Substitutions in a nanobody against a Pseudomonadaceae integrase

Our target is an integrase from Pseudomonadaceae: MREALGLTPAIAVAPKQKPRSRATYTLVELSVRKKTGGAPFRFQHRSSSISKLTAQLEAEKAARKKGLDVWVVLDIQQISE

Our starting nanobody, numbered sequentially along the chain, is: QVQLVETGGGSVQAGDSLTLSCAASERNSRINVMGWYRQVPGKEREPVAALSLLVLRLNYADSVEGRFTISRDNAKNTMYLRMSSLKPEDTAVYYCAAYERLDPHELYPYWGQGTQVTVSS

Co-folded model of the target and the binder:
């Protein structure tokens, strides 16, 4: 069985018809797992902060609010229009 | 294309040490996260250790903390897992993995082929 690589397909990939924001945001990608264990999976968080550290802390807090443990930070990138 | 090749697996006795190596075929500045995972037949692959250059952090699974050490030699493009005080429950196929950022929305996973570690009694 081919298990997850800590990643899951993003549902909101189709950027359909929403007017594009003209702002900078920071995209944080985490590998997370349920507290009961198991294979890690991908968790994305968008932050309006331009600080990578602030965005990382926000993302980790968001994952914890959903009852998830953070395994590793996969990526942090600033994105502009 | 990055290829990952694990070596160093084998059979040992409980209490012994082993060091696994994961050699990458090339240096790639877009790879900032690497790790070790393991799988026992009939169970899901589980994380063992991870190294992030993005946040300069090492993470270990609770079951191996204090016994295993992850490290990297940039000159050789090689990551290591030093395993000490091995227990029979550490018996598994060990895989290395790396993630490359291709664009803002795509992380591409690379996996090695796996190396068997067997710890007897």
């Amino acid at each position: 069985m081919r298990e997850a690589l800590g990643l899951t397909p993003a549902i909101a990939v189709a950027p359909k018809q929403k007017p594009r924001s003209r702002a900078t945001y920071t995209l944080v990608e985490l590998s997370v797992r349920k507290k009961t264990g198991g294979a890690p999976f991908r968790f994305q968080h968008r932050s309006s902060s331009i600080s990578k550290l602030t965005a990382q802390l926000e993302a980790e807090k968001a994952a914890r609010k959903k009852g998830l443990d953070v395994w590793v930070v996969l990526d942090i990138q600033q994105i502009s229009e | 294309q990055v290829q990952l090749v694990e070596t160093g697996g084998g059979s040992v006795q409980a209490g012994d040490s082993l060091t696994l190596s994961c050699a990458a075929s090339e240096r790639n500045s877009r790879i900032n996260v690497m790790g070790w995972y393991r799988q026992v037949p009939g169970k899901e692959r589980e994380p063992v250790a991870a190294l992030s250059l993005l946040v300069l952090r090492l993470n270990y699974a609770d079951s191996v903390e204090g016994r295993f050490t992850i490290s990297r030699d940039n000159a050789k493009n090689t990551m290591y897992l030093r395993m000490s005080s091995l227990k029979p429950e550490d018996t598994a196929v060990y895989y290395c993995a790396a993630y490359e950022r291709l664009d803002p929305h795509e992380l591409y996973p690379y996996w090695g082929q796996g190396t068997q570690v067997t710890v007897s009694s």

Every structure and outcome here comes from a computer prediction, and none from an experiment.

We begin with p.Val55Ile/p.Tyr99His, which ranks far better and becomes the parent sequence, the design we build on. In CDR2, Val55 only grazes the target, whereas the longer Ile55 rests against target Val73. In CDR3, histidine keeps tyrosine's contact with target Leu74. Fuller hydrophobic packing may outweigh a salt bridge lost at binder Arg57, but we cannot divide the credit between the substitutions.

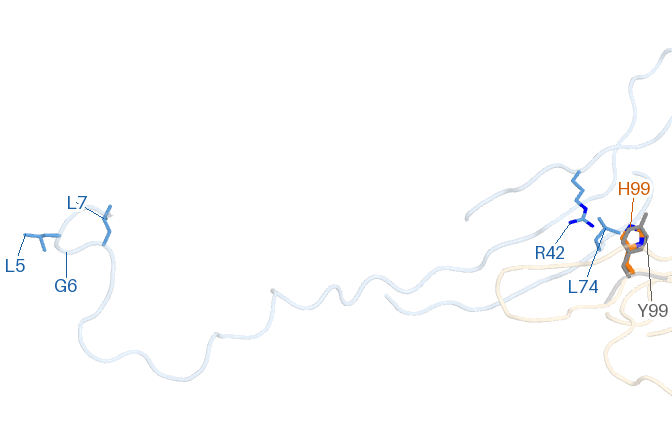
Here p.Tyr99His appears with target Arg42 and Leu74, the old side chain in gray, the new in orange and the target in blue. In every panel, a dashed line is a polar contact in that particular model; the description keeps to bonds found in a majority of the models.

Next comes p.Asn32Ile/p.Ile55Leu, and it ranks far worse. Asn32, in CDR1, hydrogen bonds to the target's Leu74 backbone and to Asp75; isoleucine, with no polar group on its side chain, merely leans on Asp75. Leu55 still meets target Val73, but binder Tyr37 loses its hydrogen bond to target Trp71. Either substitution could be responsible.

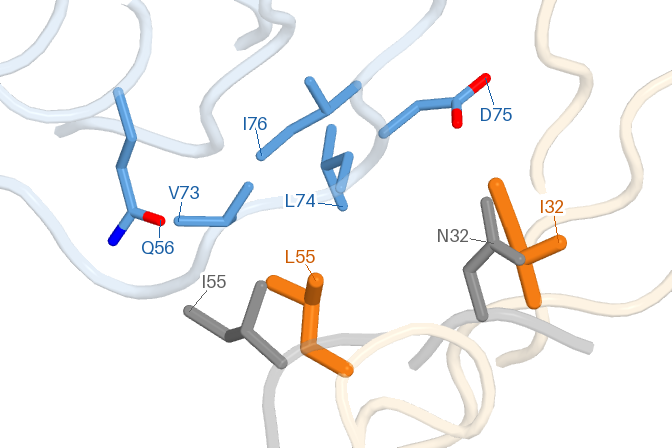
We see p.Asn32Ile/p.Ile55Leu beside target Val73, Leu74 and Asp75.

With p.Ala50Trp/p.Asn59Leu, both in CDR2, the candidate ranks far worse. In the parent sequence, little Ala50 fits against target Trp71 and Val72, while Asn59 hydrogen bonds to the Trp71 backbone. The candidate cannot be placed reliably, so we can only infer that tryptophan is too bulky or that the hydrogen bond is missed.

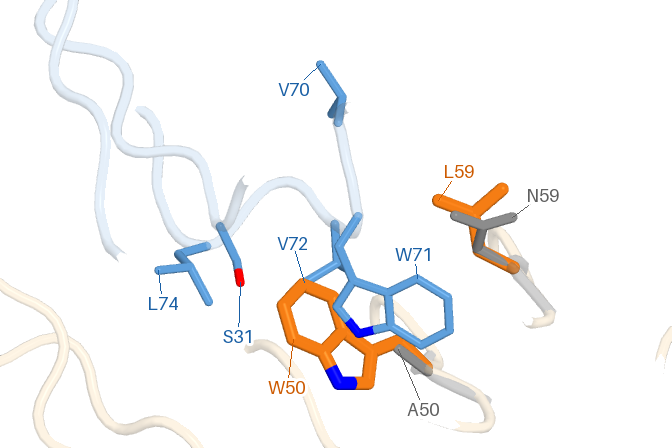
The p.Ala50Trp/p.Asn59Leu candidate is laid onto the earlier pose, near target Trp71 and Val72.

Now take p.Asn32Asp/p.Arg57Lys/p.Asn59Gly, which also ranks far worse. The prediction settles on no clear arrangement, so we reason from the old contacts. Aspartate would bring a negative charge beside target Asp75, and glycine removes the side chain that holds target Trp71. Both seem likelier causes than replacing Arg57, which only brushes target Gln56.

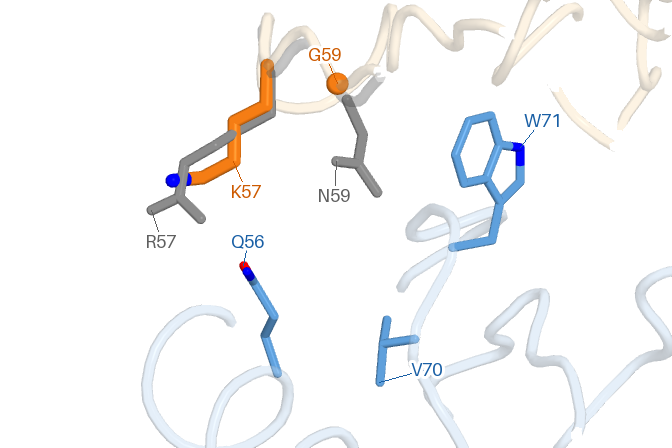
Overlaid on the earlier pose, p.Arg57Lys/p.Asn59Gly appears with target Gln56 and Trp71.

The candidate p.Leu54Ile/p.Ile55Leu/p.Arg101Pro ranks worse. In CDR2, Ile54 keeps contact with target Asp75 but gives up Ile76, and Leu55 stays on Val73. In CDR3, proline cannot replace Arg101's salt bridges to target Glu29 and Asp75. The binder shifts and sheds hydrogen bonds elsewhere. Lost charge or a constrained loop could contribute, though neither is tested alone.

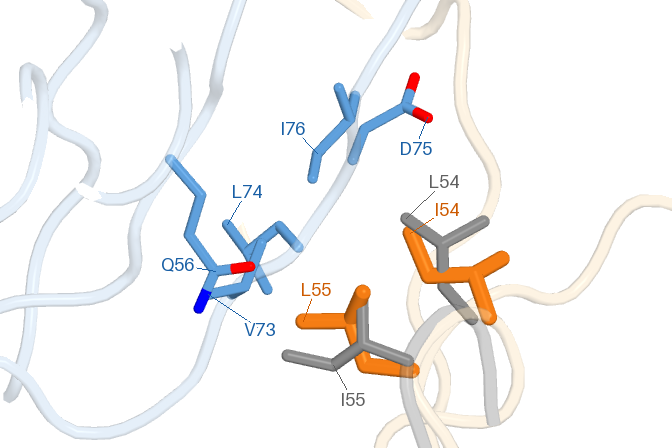
This view shows p.Leu54Ile/p.Ile55Leu with target Val73, Asp75 and Ile76.

What about p.Asn32Leu? It ranks about the same, and we keep the parent sequence. Leucine trades asparagine's hydrogen bonds to target Leu74 and Asp75 for simple contact with Asp75. Those bonds therefore look replaceable, and their loss alone probably does not explain the earlier candidate carrying Ile32.

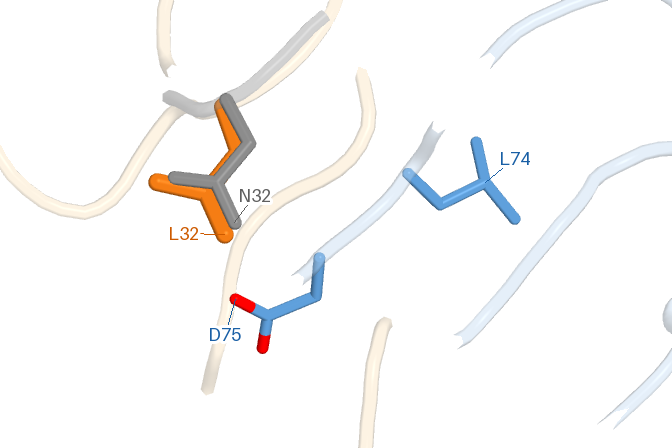
Target Leu74 and Asp75 are drawn beside p.Asn32Leu.

Moving to CDR3, p.Leu107Tyr ranks far worse. Both side chains lie against target Arg42 and Leu74, but with tyrosine the binder moves, and its backbone loses hydrogen bonds from position 107 to target Arg42 and from Pro104 to target Gln77. The aromatic ring may need more room than this spot offers.

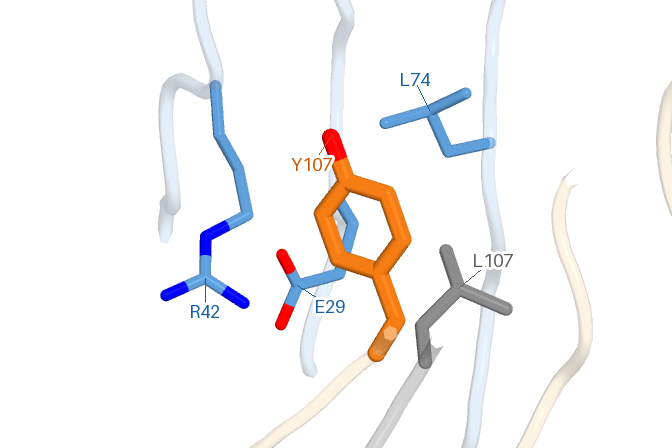
We see p.Leu107Tyr near target Glu29, Arg42 and Leu74, with the old binder laid onto the new pose.

In the same loop, p.His99Phe/p.Tyr108Glu gives a candidate that ranks far worse. His99 normally sits on target Leu74, and Tyr108 just skims target Arg42. We might expect glutamate to pair with that arginine, but no dependable structure emerges, and the old contacts do not explain the drop.

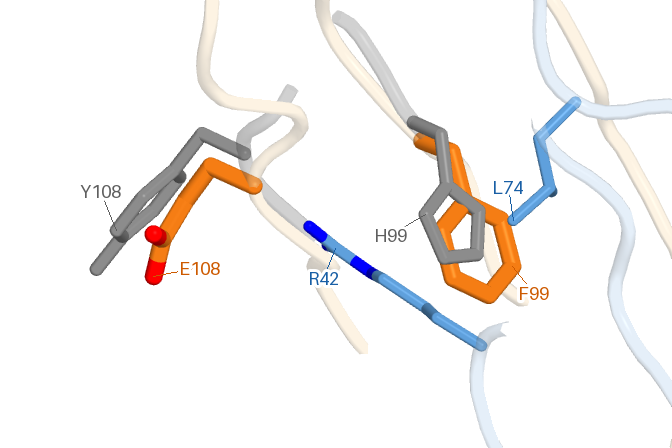
Here is p.His99Phe/p.Tyr108Glu with target Arg42 and Leu74.

Back in CDR2, p.Leu54Val ranks better and becomes the parent sequence. Valine keeps contact with target Asp75 and lets go of Ile76. Meanwhile, binder Ile55 settles against target Gln56, and binder Arg57 regains its salt bridge to target Glu60. The shorter side chain may let its neighbors seat more comfortably, enough to offset two costs at target Arg42: a lost hydrogen bond with binder Leu107 and the approaching positive charge of binder Arg101.

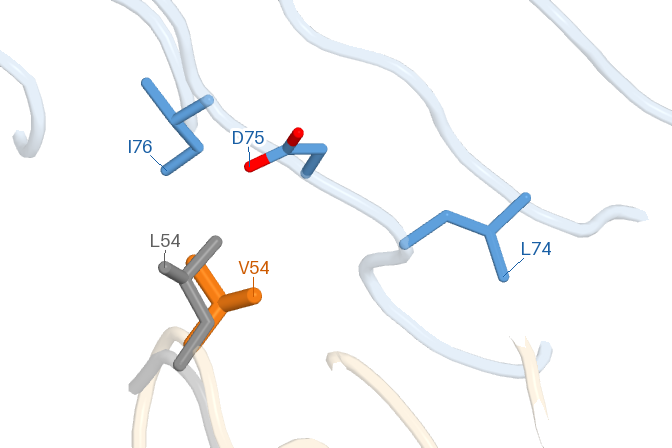
Target Leu74, Asp75 and Ile76 accompany p.Leu54Val.

Our next candidate, p.Val33Gln, ranks far worse. Val33, in CDR1, nestles against target Val72 and Leu74, and with glutamine the binder's placement becomes uncertain. A longer, polar side chain probably suits this hydrophobic patch poorly.

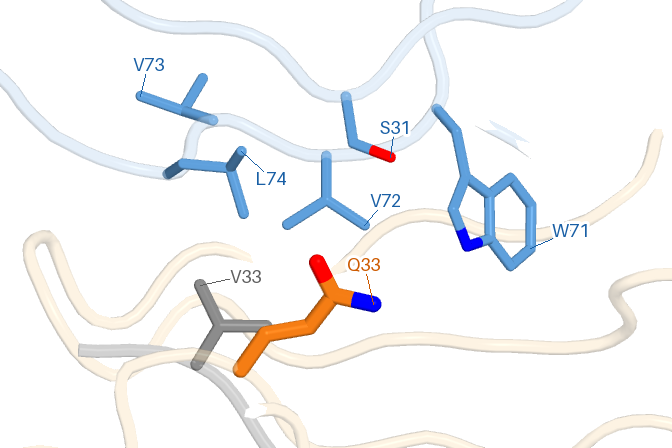
This close-up shows p.Val33Gln with target Val72 and Leu74.

With p.Ile55Ser, the design ranks worse. Isoleucine touches both Gln56 on a target helix and Val73 on a target strand, while serine reaches only Val73. That suggests hydrophobic bulk is useful for spanning the two.

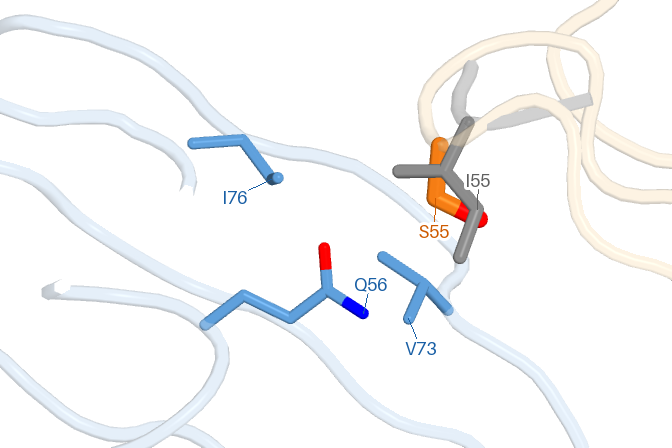
We see p.Ile55Ser among target Gln56, Val73 and Ile76.

Next door, p.Val54Lys ranks far worse. Lysine adds a salt bridge to target Asp75, which valine only touches. But the binder repositions: Asn32 loses its hydrogen bonds, and Val33 leaves target Leu74. The charge pair and the other new CDR2 contacts apparently cannot pay for that disruption.

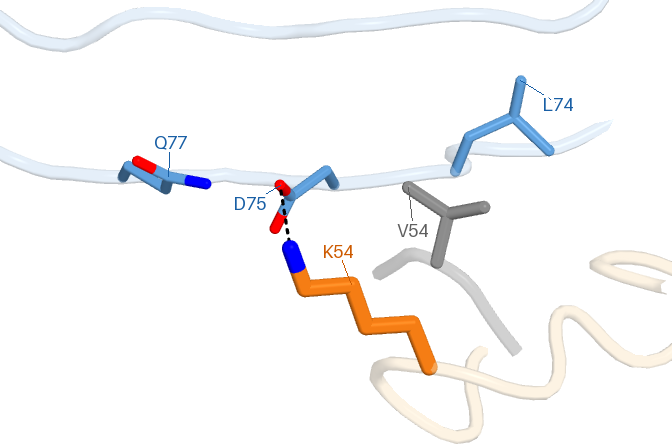
With the old binder laid onto the new pose, p.Val54Lys appears near target Leu74, Asp75 and Gln77.

Now consider p.Asn32Thr/p.Glu100Val/p.Pro104Tyr. It ranks better, and all three substitutions enter the parent sequence. Thr32 keeps the hydrogen bond to the target's Leu74 backbone but drops the one to Asp75. Position 100 has no lasting target contact before or after, and Tyr104 forfeits proline's backbone hydrogen bond to target Gln77. The gains lie elsewhere in CDR3, where Arg101, His105 and Leu107 now meet target Gln77, Ile79 and Glu29, respectively, although salt bridges to target Glu29 and Glu60 disappear. Perhaps the loop fits better as a whole; no single substitution can claim that.

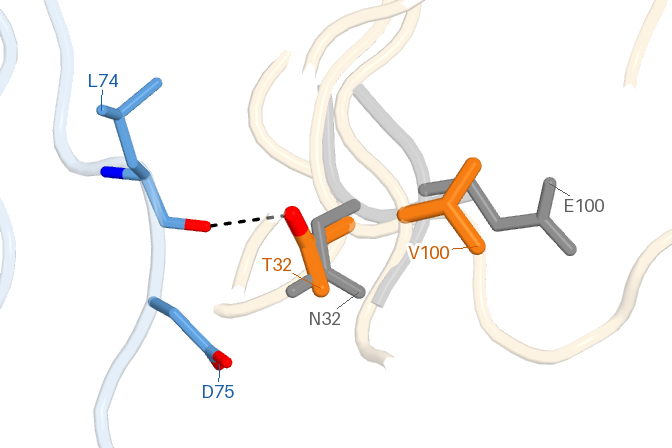
Here p.Asn32Thr/p.Glu100Val is drawn with target Leu74 and Asp75.

In CDR1, p.Val33Pro ranks far worse. Proline abandons valine's contacts with target Val72 and Leu74, the binder shifts, and hydrogen bonds to target Leu74, Trp71 and Ala39 go, despite new contacts elsewhere. As with glutamine, losing valine's hydrophobic fit is a plausible cause, and proline may also distort the backbone.

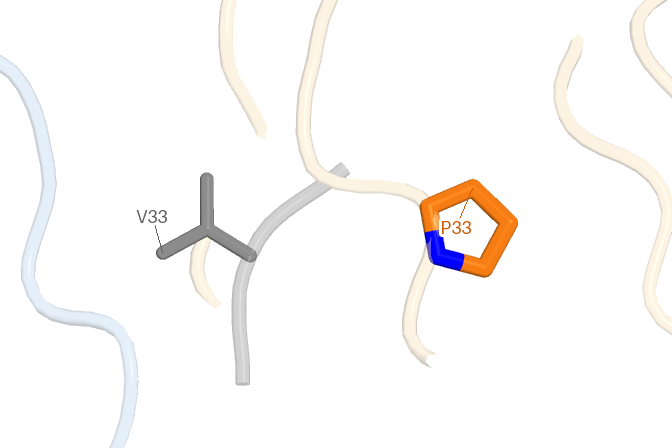
The old binder is laid onto the new pose for p.Val33Pro, with no target residue drawn.

The substitution p.His105Tyr leaves the ranking essentially unchanged and is not carried forward. Either ring rests on target Ile79, so this CDR3 contact seems to accept both.

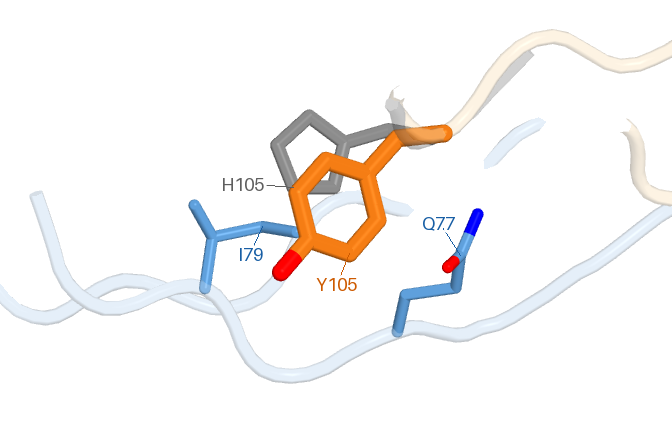
Target Gln77 and Ile79 are shown with p.His105Tyr.

Restoring asparagine with p.Thr32Asn ranks about level, so threonine stays. The hydrogen bond to target Asp75 returns, and binder Arg30 gains a salt bridge there, while CDR3 contacts with target Gln77 and Ile79 fade. This suggests that the earlier triple substitution owes its gain to Val100, Tyr104 or both.

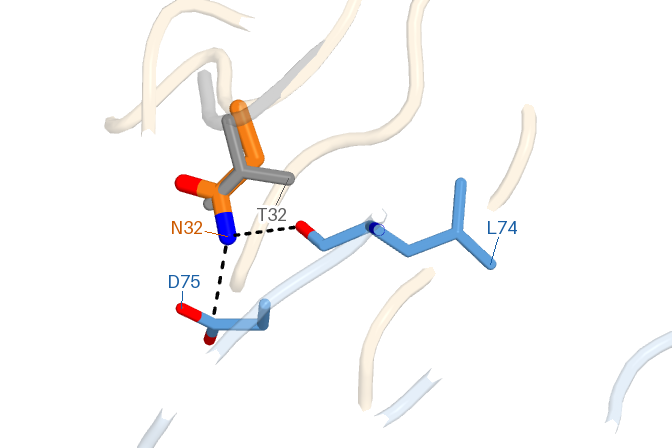
We see p.Thr32Asn next to target Leu74 and Asp75.

With p.Arg101Trp/p.Pro109Asn, both in CDR3, the candidate ranks far worse. Tryptophan keeps the contact with target Gln77 but cannot form arginine's salt bridge to Asp75, and binder His105 leaves target Ile79. Lost charge would also fit the earlier candidate carrying Pro101. Still, position 109, which holds no steady contact either way, could matter through loop shape.

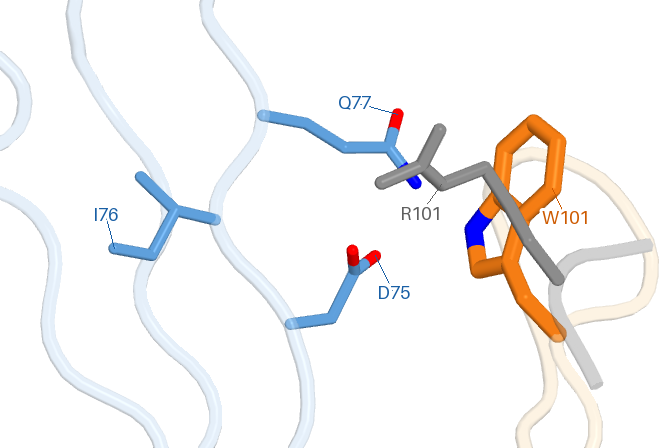
This view shows p.Arg101Trp with target Asp75, Ile76 and Gln77.

Our best design overall, then, carries p.Asn32Thr/p.Leu54Val/p.Val55Ile/p.Tyr99His/p.Glu100Val/p.Pro104Tyr. It ranks far better than the start, and its interface is predicted with confidence. Its sequence is: QVQLVETGGGSVQAGDSLTLSCAASERNSRITVMGWYRQVPGKEREPVAALSLVILRLNYADSVEGRFTISRDNAKNTMYLRMSSLKPEDTAVYYCAAHVRLDYHELYPYWGQGTQVTVSS

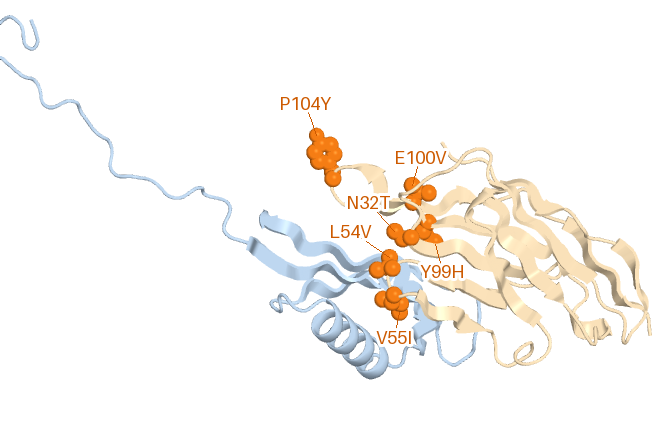
The whole complex shows the target in pale blue and the binder in pale orange, with side chains that differ from the start as orange spheres.

So what does this target want? The predictions favor a binder fitted closely along the target strand from Trp71 to Gln77. The clearest preferences are for aliphatic side chains of suitable size: Val33 on target Val72 and Leu74, compact Val54 by Ile76, Ile55 between Gln56 and Val73, and Leu107 on Leu74.

The favored design also has small Ala50 and hydrogen-bonding Asn59 at target Trp71, His99 on Leu74 and positive Arg101 at Asp75, although that evidence comes from combined substitutions. Binder Tyr37, Glu44, Pro47 and Ser52 supply further contacts that remain untested. There is latitude at binder position 32, where threonine or leucine can stand in for asparagine, and at 105, which takes histidine or tyrosine.

The predictions argue against glutamine or proline at 33, lysine at 54, serine at 55 and tyrosine at 107. Above all, they favor preserving the fit along the strand over adding an attractive contact that displaces it.